The starting design is a nanobody that lies across the strands of the protein ApaG from Deinococcus.

ApaG sequence: MVRSMSVIVQVTPEFRPDASRTGLYVFSYHIRLENLLPVRIQLMARHWVIEEAQGETTVVEGEGVIGLQPVIESGASFEYSSWVQVKRLPAFMRGHYLCLNAEHEPFQVNIPMFTLRLPGEVLN

Starting nanobody: QVQLQESGGGLVQAGGSLRLSCVASGRIDSNSFMVWFRQAPGKERKFVAAILRTRADYAESVKGRFTISRDNAKNTVHLQMNSLKPEDTAVYYCHSVRLRDMRFYWGKGTQVTVSS

Predicted complex (target, then binder):
Amino acid sequence: MVRSMSVIVQVTPEFRPDASRTGLYVFSYHIRLENLLPVRIQLMARHWVIEEAQGETTVVEGEGVIGLQPVIESGASFEYSSWVQVKRLPAFMRGHYLCLNAEHEPFQVNIPMFTLRLPGEVLN
Amino acid sequence: QVQLQESGGGLVQAGGSLRLSCVASGRIDSNSFMVWFRQAPGKERKFVAAILRTRADYAESVKGRFTISRDNAKNTVHLQMNSLKPEDTAVYYCHSVRLRDMRFYWGKGTQVTVSS
């Protein structure tokens, strides 16, 4: 298998019923970034687009993740968890990170779209 | 479309100062990543200084001598260069990355020459 020369982003969302109520749905999401590039990188900023059912779109962006701008060595991974709340389901999240390579050159790391939904729901 | 224009380069004696400016034709918001690179003849382009929102970072060779700042109201980034050395001689390039859409912009560069 030929591995991509890239950064792999895996996202695992989880509904949090204890923190939720009708009209206010809370999800945690766990992210694993794996650096398959031959050089170290640094995660500098994030840009999220959250699209809720019936058209509401929210943009969240800022420096770092969870208060950090981690350096991820070649072949290493960084993992973190965060939370999101939405008023309507299903909702969809996507976005990207701004990263730097070892030469301080900026580049984009894509975040694949994932769905926020209640367990057992079928999306059409 | 954003276009970047550097200015403020020139010839200066060692120990002197220059202030570089980079003006953007489009809006630079606080989430744009702004970087100065420099390239000496026959050498690779090297990082000098960067700013994201209010946080600045510097190459080790310029720490304490150079200061990067931004004026978002004027769509401008500055590089104040003090205590200049002959090894600072290079073309200085302004680079911008807009976080919202990851569009990359480069200026055409401004020459800085430091004579002994």

All structures and binding effects described here are computed, and none has been measured. Residues are numbered sequentially along each chain, not by an antibody scheme.

In CDR3, L99 rests against target A45, R46, H47 and E61, with a backbone hydrogen bond to target H96. Binder F33, H95, V97, M102 and F104 gather around the target's nonpolar L98 and P106. CDR2 faces target M44, E63 and Q69, N31 of CDR1 hydrogen-bonds to target E61, and framework F37 and F47 touch target E105 and H104. This design is the first baseline.

## Variant 1

What does shortening a CDR3 leucine with L99V do?

L99V is predicted to bind worse. Valine keeps the backbone hydrogen bond but no longer reaches target R46 or H47. Binder R53 gains a salt bridge to target E63 and binder R100 a backbone hydrogen bond to target E61, yet leucine's reach apparently matters more. The baseline stands.

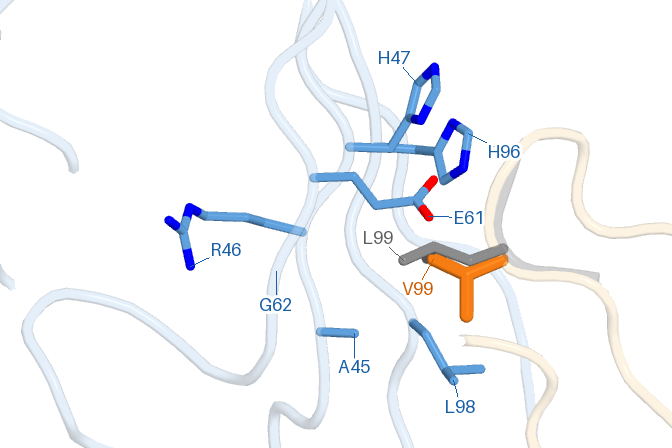
L99V is shown near target A45, R46, H47 and E61, with the old side chain gray, the new one orange and target residues blue. Throughout, dashed lines are the polar contacts of just the one model drawn; a bond that most other predictions lack is treated as absent in the text.

## Variant 2

How does R53Y+D57Y fare, putting tyrosines at two charged CDR2 positions?

The pair comes out ahead in the prediction and becomes the baseline. Y53 lies against target G62 as well as E63, which arginine already touched. Y57 trades aspartate's hydrogen bond to target H104 for one to Q69 and packs against target M44. Tyrosine offers both a broad ring and a hydroxyl, which may suit this partly polar surface, though neither mutation can be credited alone. Meanwhile, binder L99 shifts from target R46 and H47 toward L98.

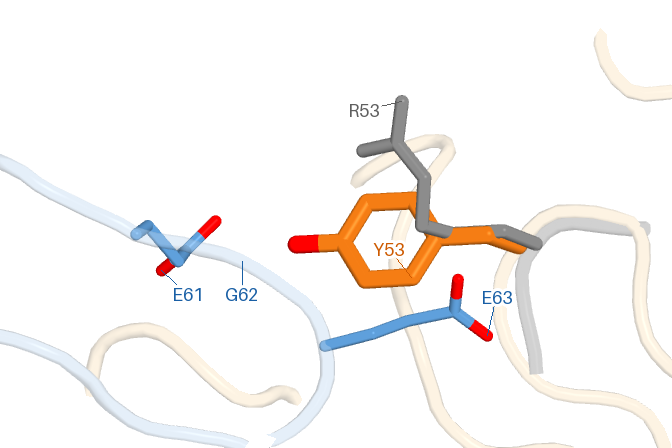
R53Y is shown beside target E61, G62 and E63.

## Variant 3

What follows when N31R+L52E adds charges to CDR1 and CDR2?

This variant is far inferior by the score and cannot be placed reliably on the target. In the baseline, N31 hydrogen-bonds to target E61 and L52 touches target M44. A carboxylate would plausibly be a poor neighbor for methionine, but the long arginine could also be responsible.

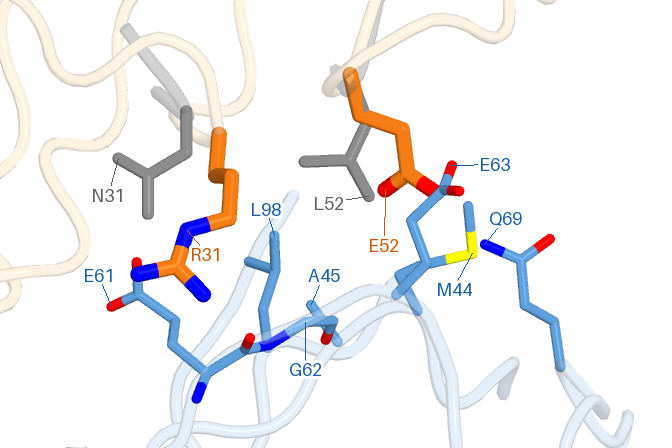
N31R+L52E is laid onto the baseline pose near target M44, E61 and E63.

## Variant 4

What is the effect of removing a CDR1 aromatic ring with F33L?

F33L is predicted to bind better and is carried forward. Leucine keeps the contacts with target L98 and P106 and gives up target L100, while binder L99 regains target R46 and H47. The smaller nonpolar side chain may let CDR3 settle more closely.

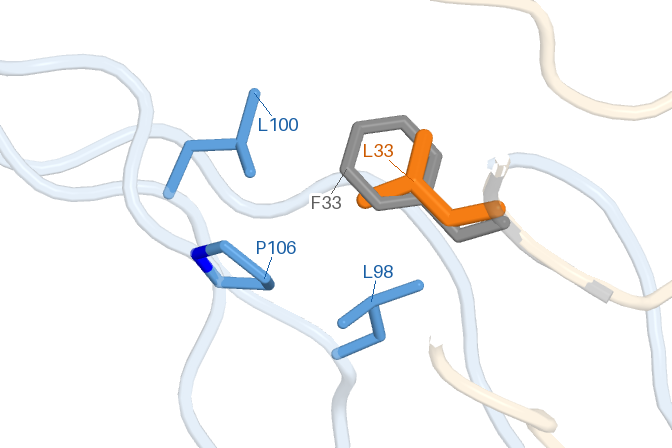
F33L is shown with target L98, L100 and P106.

## Variant 5

How does R55Y+F104L, spanning CDR2 and CDR3, compare?

It comes out behind in the prediction. In the current baseline, R55 forms a salt bridge with target E63 and a hydrogen bond to target Q69, whereas tyrosine only rests against that glutamate. F104 covers target P106 and F107, while leucine just grazes the proline. Either loss could contribute.

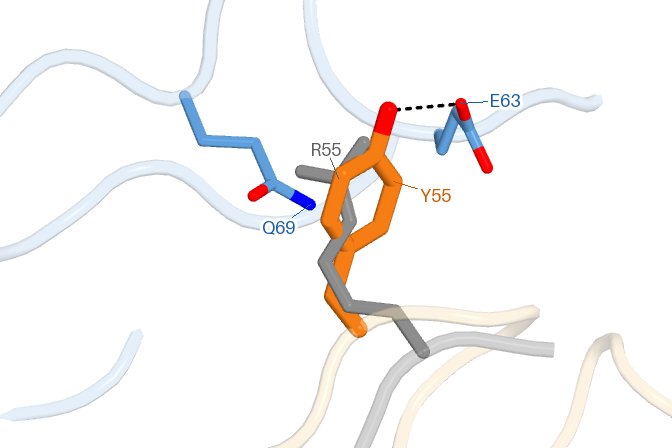
R55Y is shown beside target E63 and Q69.

## Variant 6

What happens when N31I+L52T+F104L alters all three loops?

The combination is inferior by the score. I31 cannot make asparagine's hydrogen bond to target E61, T52 leaves target M44 to hydrogen-bond with E63, and L104 again only brushes target P106. Binder Y53 and T54 also gain hydrogen bonds to target E63, but these seemingly do not repay the losses.

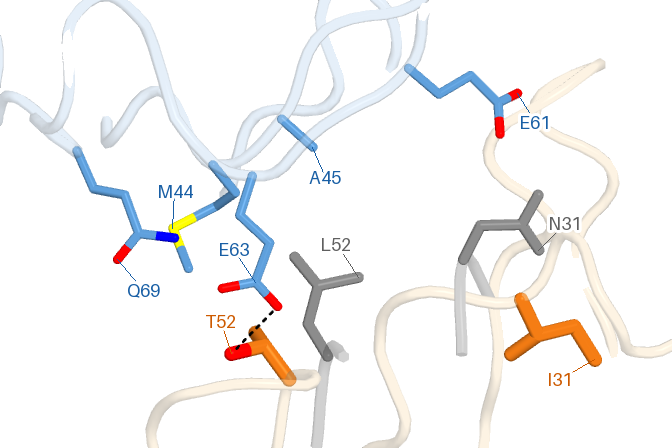
N31I+L52T is shown near target M44, E61 and E63.

## Variant 7

Where does S32T+R100T+F104D land relative to the baseline?

It is superior by the score, and all three mutations are kept. T100 retains arginine's contact with target H47 and adds a hydrogen bond to target E61, a natural partner for a hydroxyl. Binder position 32 has no lasting contact before or after. D104 gives up the ring's packing on target P106 and F107, but binder M102 now reaches the latter. The new hydrogen bond may explain the gain, although it is not tested alone, and the ring appears dispensable here.

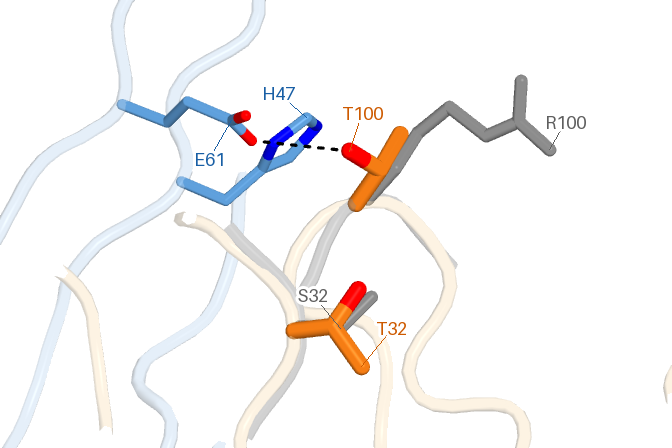
S32T+R100T is shown with target H47 and E61.

## Variant 8

What does L99V+M102V do by placing two valines in CDR3?

The pair is predicted to bind far worse. V99 again loses target R46 and H47, while V102 keeps target H96 and Q108 but loses L98 and F107. Both valines are probably too short to cover what leucine and methionine did.

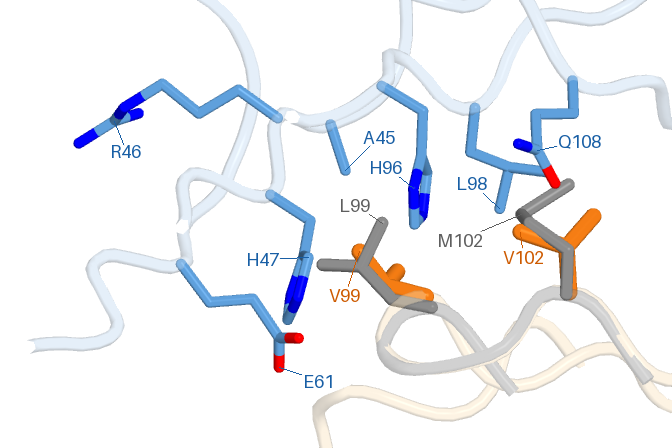
L99V+M102V is shown near target R46, H47, H96, L98 and Q108.

## Variant 9

How does the design respond to L52Q+Y53L+L99M?

It falls far behind in the prediction, with no dependable bound arrangement. The mutations replace side chains that sat on target M44, on G62 and E63, and around A45. Polar glutamine may suit the target's methionine poorly, but there are no new contacts from which to assign blame.

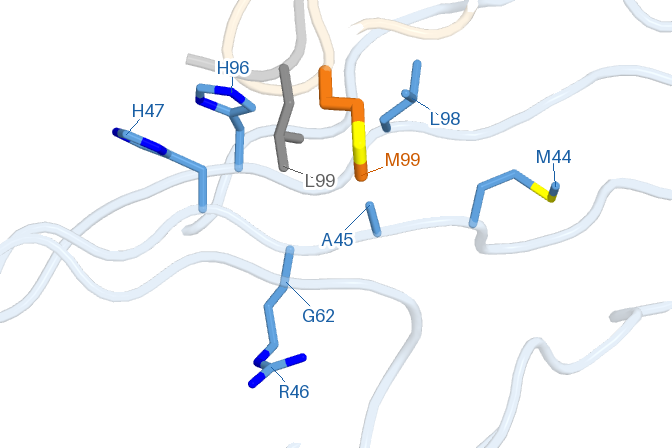
L99M is laid onto the baseline pose near target A45, R46, H47 and H96.

## Variant 10

What comes of Y53E+L99I+M102K, which adds two charges and moves a side-chain branch?

Predicted binding is far worse, and the variant's placement is uncertain. Judging from the baseline, E53 would face the like charge of target E63, K102 would bring a charge to nonpolar target L98 and F107, and I99 would alter the fit around target A45. Any of these might hurt.

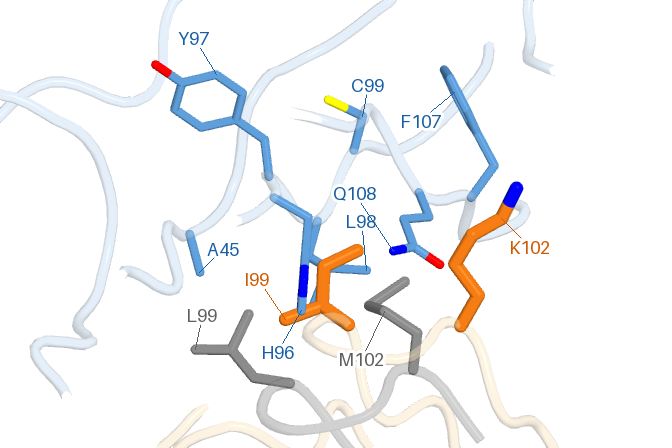
L99I+M102K is laid onto the baseline pose near target A45, H96, L98 and F107.

## Variant 11

How does Y53F+R55N+L99I perform?

By the score it is far inferior. F53 preserves tyrosine's contacts with target G62 and E63. N55 reduces the salt bridge with target E63 to a hydrogen bond and loses target Q69. I99 keeps target A45 and the backbone bond but loses target R46, H47 and E61, suggesting that shape matters even at equal size. The latter two mutations are the likelier causes.

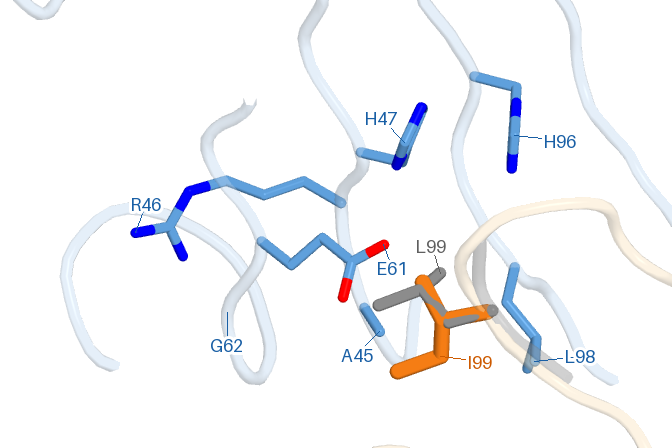
L99I is shown with target A45, R46, H47, E61 and H96.

## Variant 12

What if Y53G removes a CDR2 side chain altogether?

Y53G is predicted to bind worse. Glycine scarcely meets target E63 and loses target G62, and binder R55 loses its salt bridge. Binder L52 and L99 pick up contacts with the vacated residues, apparently without compensating. The ring may both cover this stretch and help hold its neighbors in position.

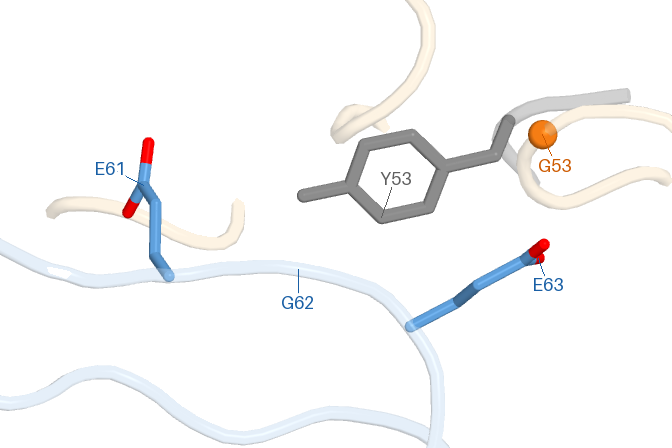
Y53G is shown beside target E61, G62 and E63.

## Variant 13

What does enlarging a CDR3 side chain with V97W do?

V97W comes out far behind in the prediction. Tryptophan keeps valine's contact with target P106 and adds target F107, which binder M102 then loses. That exchange hardly explains so large a drop, though the bulky ring may crowd the loop.

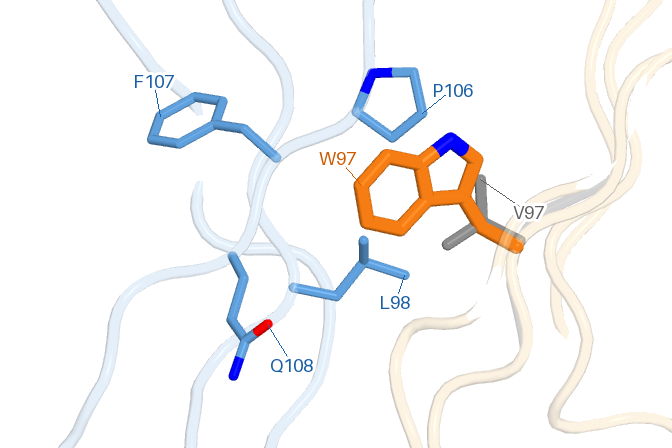
V97W is shown near target L98, P106, F107 and Q108.

## Variant 14

How does R55Y+T100V fare?

This pair is far inferior by the score. Y55 leans on target Q69 without arginine's hydrogen bond or its salt bridge to target E63. V100, similar to threonine in shape, still touches target H47 but has no hydroxyl for target E61. Packing alone seems a poor substitute for polar partners at these glutamates.

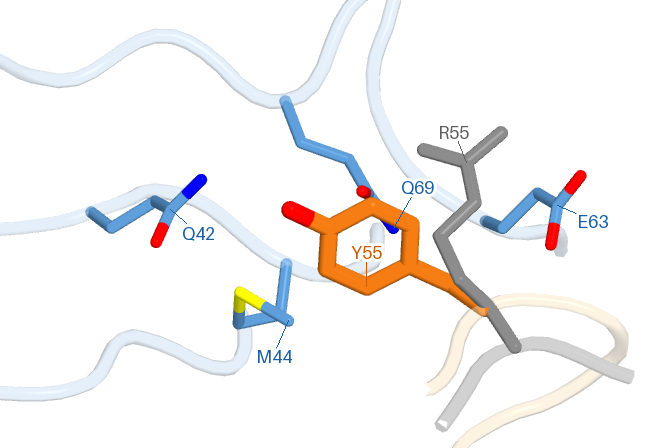
R55Y is shown with target Q42, M44, E63 and Q69.

## Variant 15

What happens when L52S puts a small polar residue in CDR2?

L52S is predicted to bind far worse, and no trustworthy pose emerges. Since it is the only mutation, it suggests that leucine's nonpolar contact with target M44 is important. This agrees with the setbacks of the variants carrying glutamate, threonine or glutamine here.

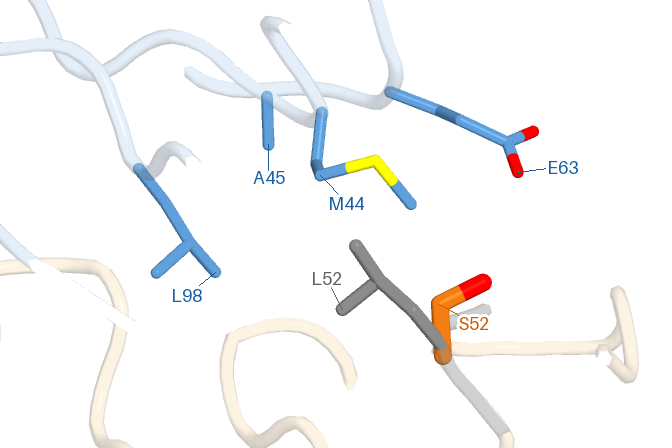
L52S is laid onto the baseline pose near target M44, A45, E63 and L98.

## Variant 16

What is the result of R55Y+Y57Q+T100L?

The prediction puts it far behind. Y55 again lacks arginine's polar bonds. Q57 leaves target M44 and Q69 for hydrogen bonds to target Q42 and H104. L100 only skims target H47, E61 and H96, without threonine's hydrogen bond. The losses probably add up, but their shares cannot be separated.

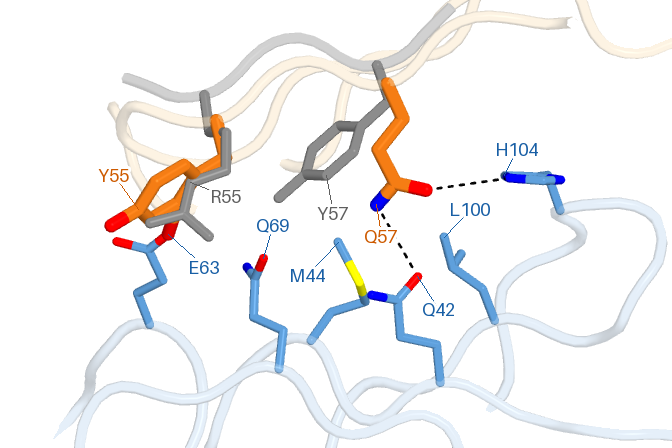
R55Y+Y57Q is shown near target Q42, M44, E63, Q69 and H104.

## The resulting design

The best design is variant 7, which carries S32T+F33L+R53Y+D57Y+R100T+F104D. It is predicted to bind far better than the start, and its interface is modelled with confidence.

Final nanobody: QVQLQESGGGLVQAGGSLRLSCVASGRIDSNTLMVWFRQAPGKERKFVAAILYTRAYYAESVKGRFTISRDNAKNTVHLQMNSLKPEDTAVYYCHSVRLTDMRDYWGKGTQVTVSS

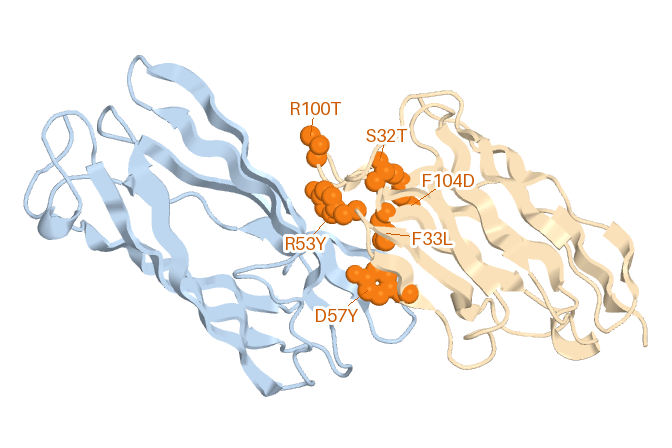
The whole final complex is shown with the target pale blue, the binder pale orange and side chains that differ from the start as orange spheres.

The predictions favor a binder with well-fitted nonpolar side chains: L52 on target M44, L99 across target A45 to H47, and L33, V97 and M102 around target L98, P106 and F107. They also favor tyrosines at binder positions 53 and 57, and polar partners for the target's glutamates, with N31 and T100 at target E61 and R55 at target E63. Single mutations support the choices at binder positions 33, 52, 53, 97 and 99, while the rest are inferred from combinations.

The changes to avoid in the binder are polar residues at 52, valine or isoleucine at 99, glycine at 53, tryptophan at 97 and, less certainly, replacing R55 or M102.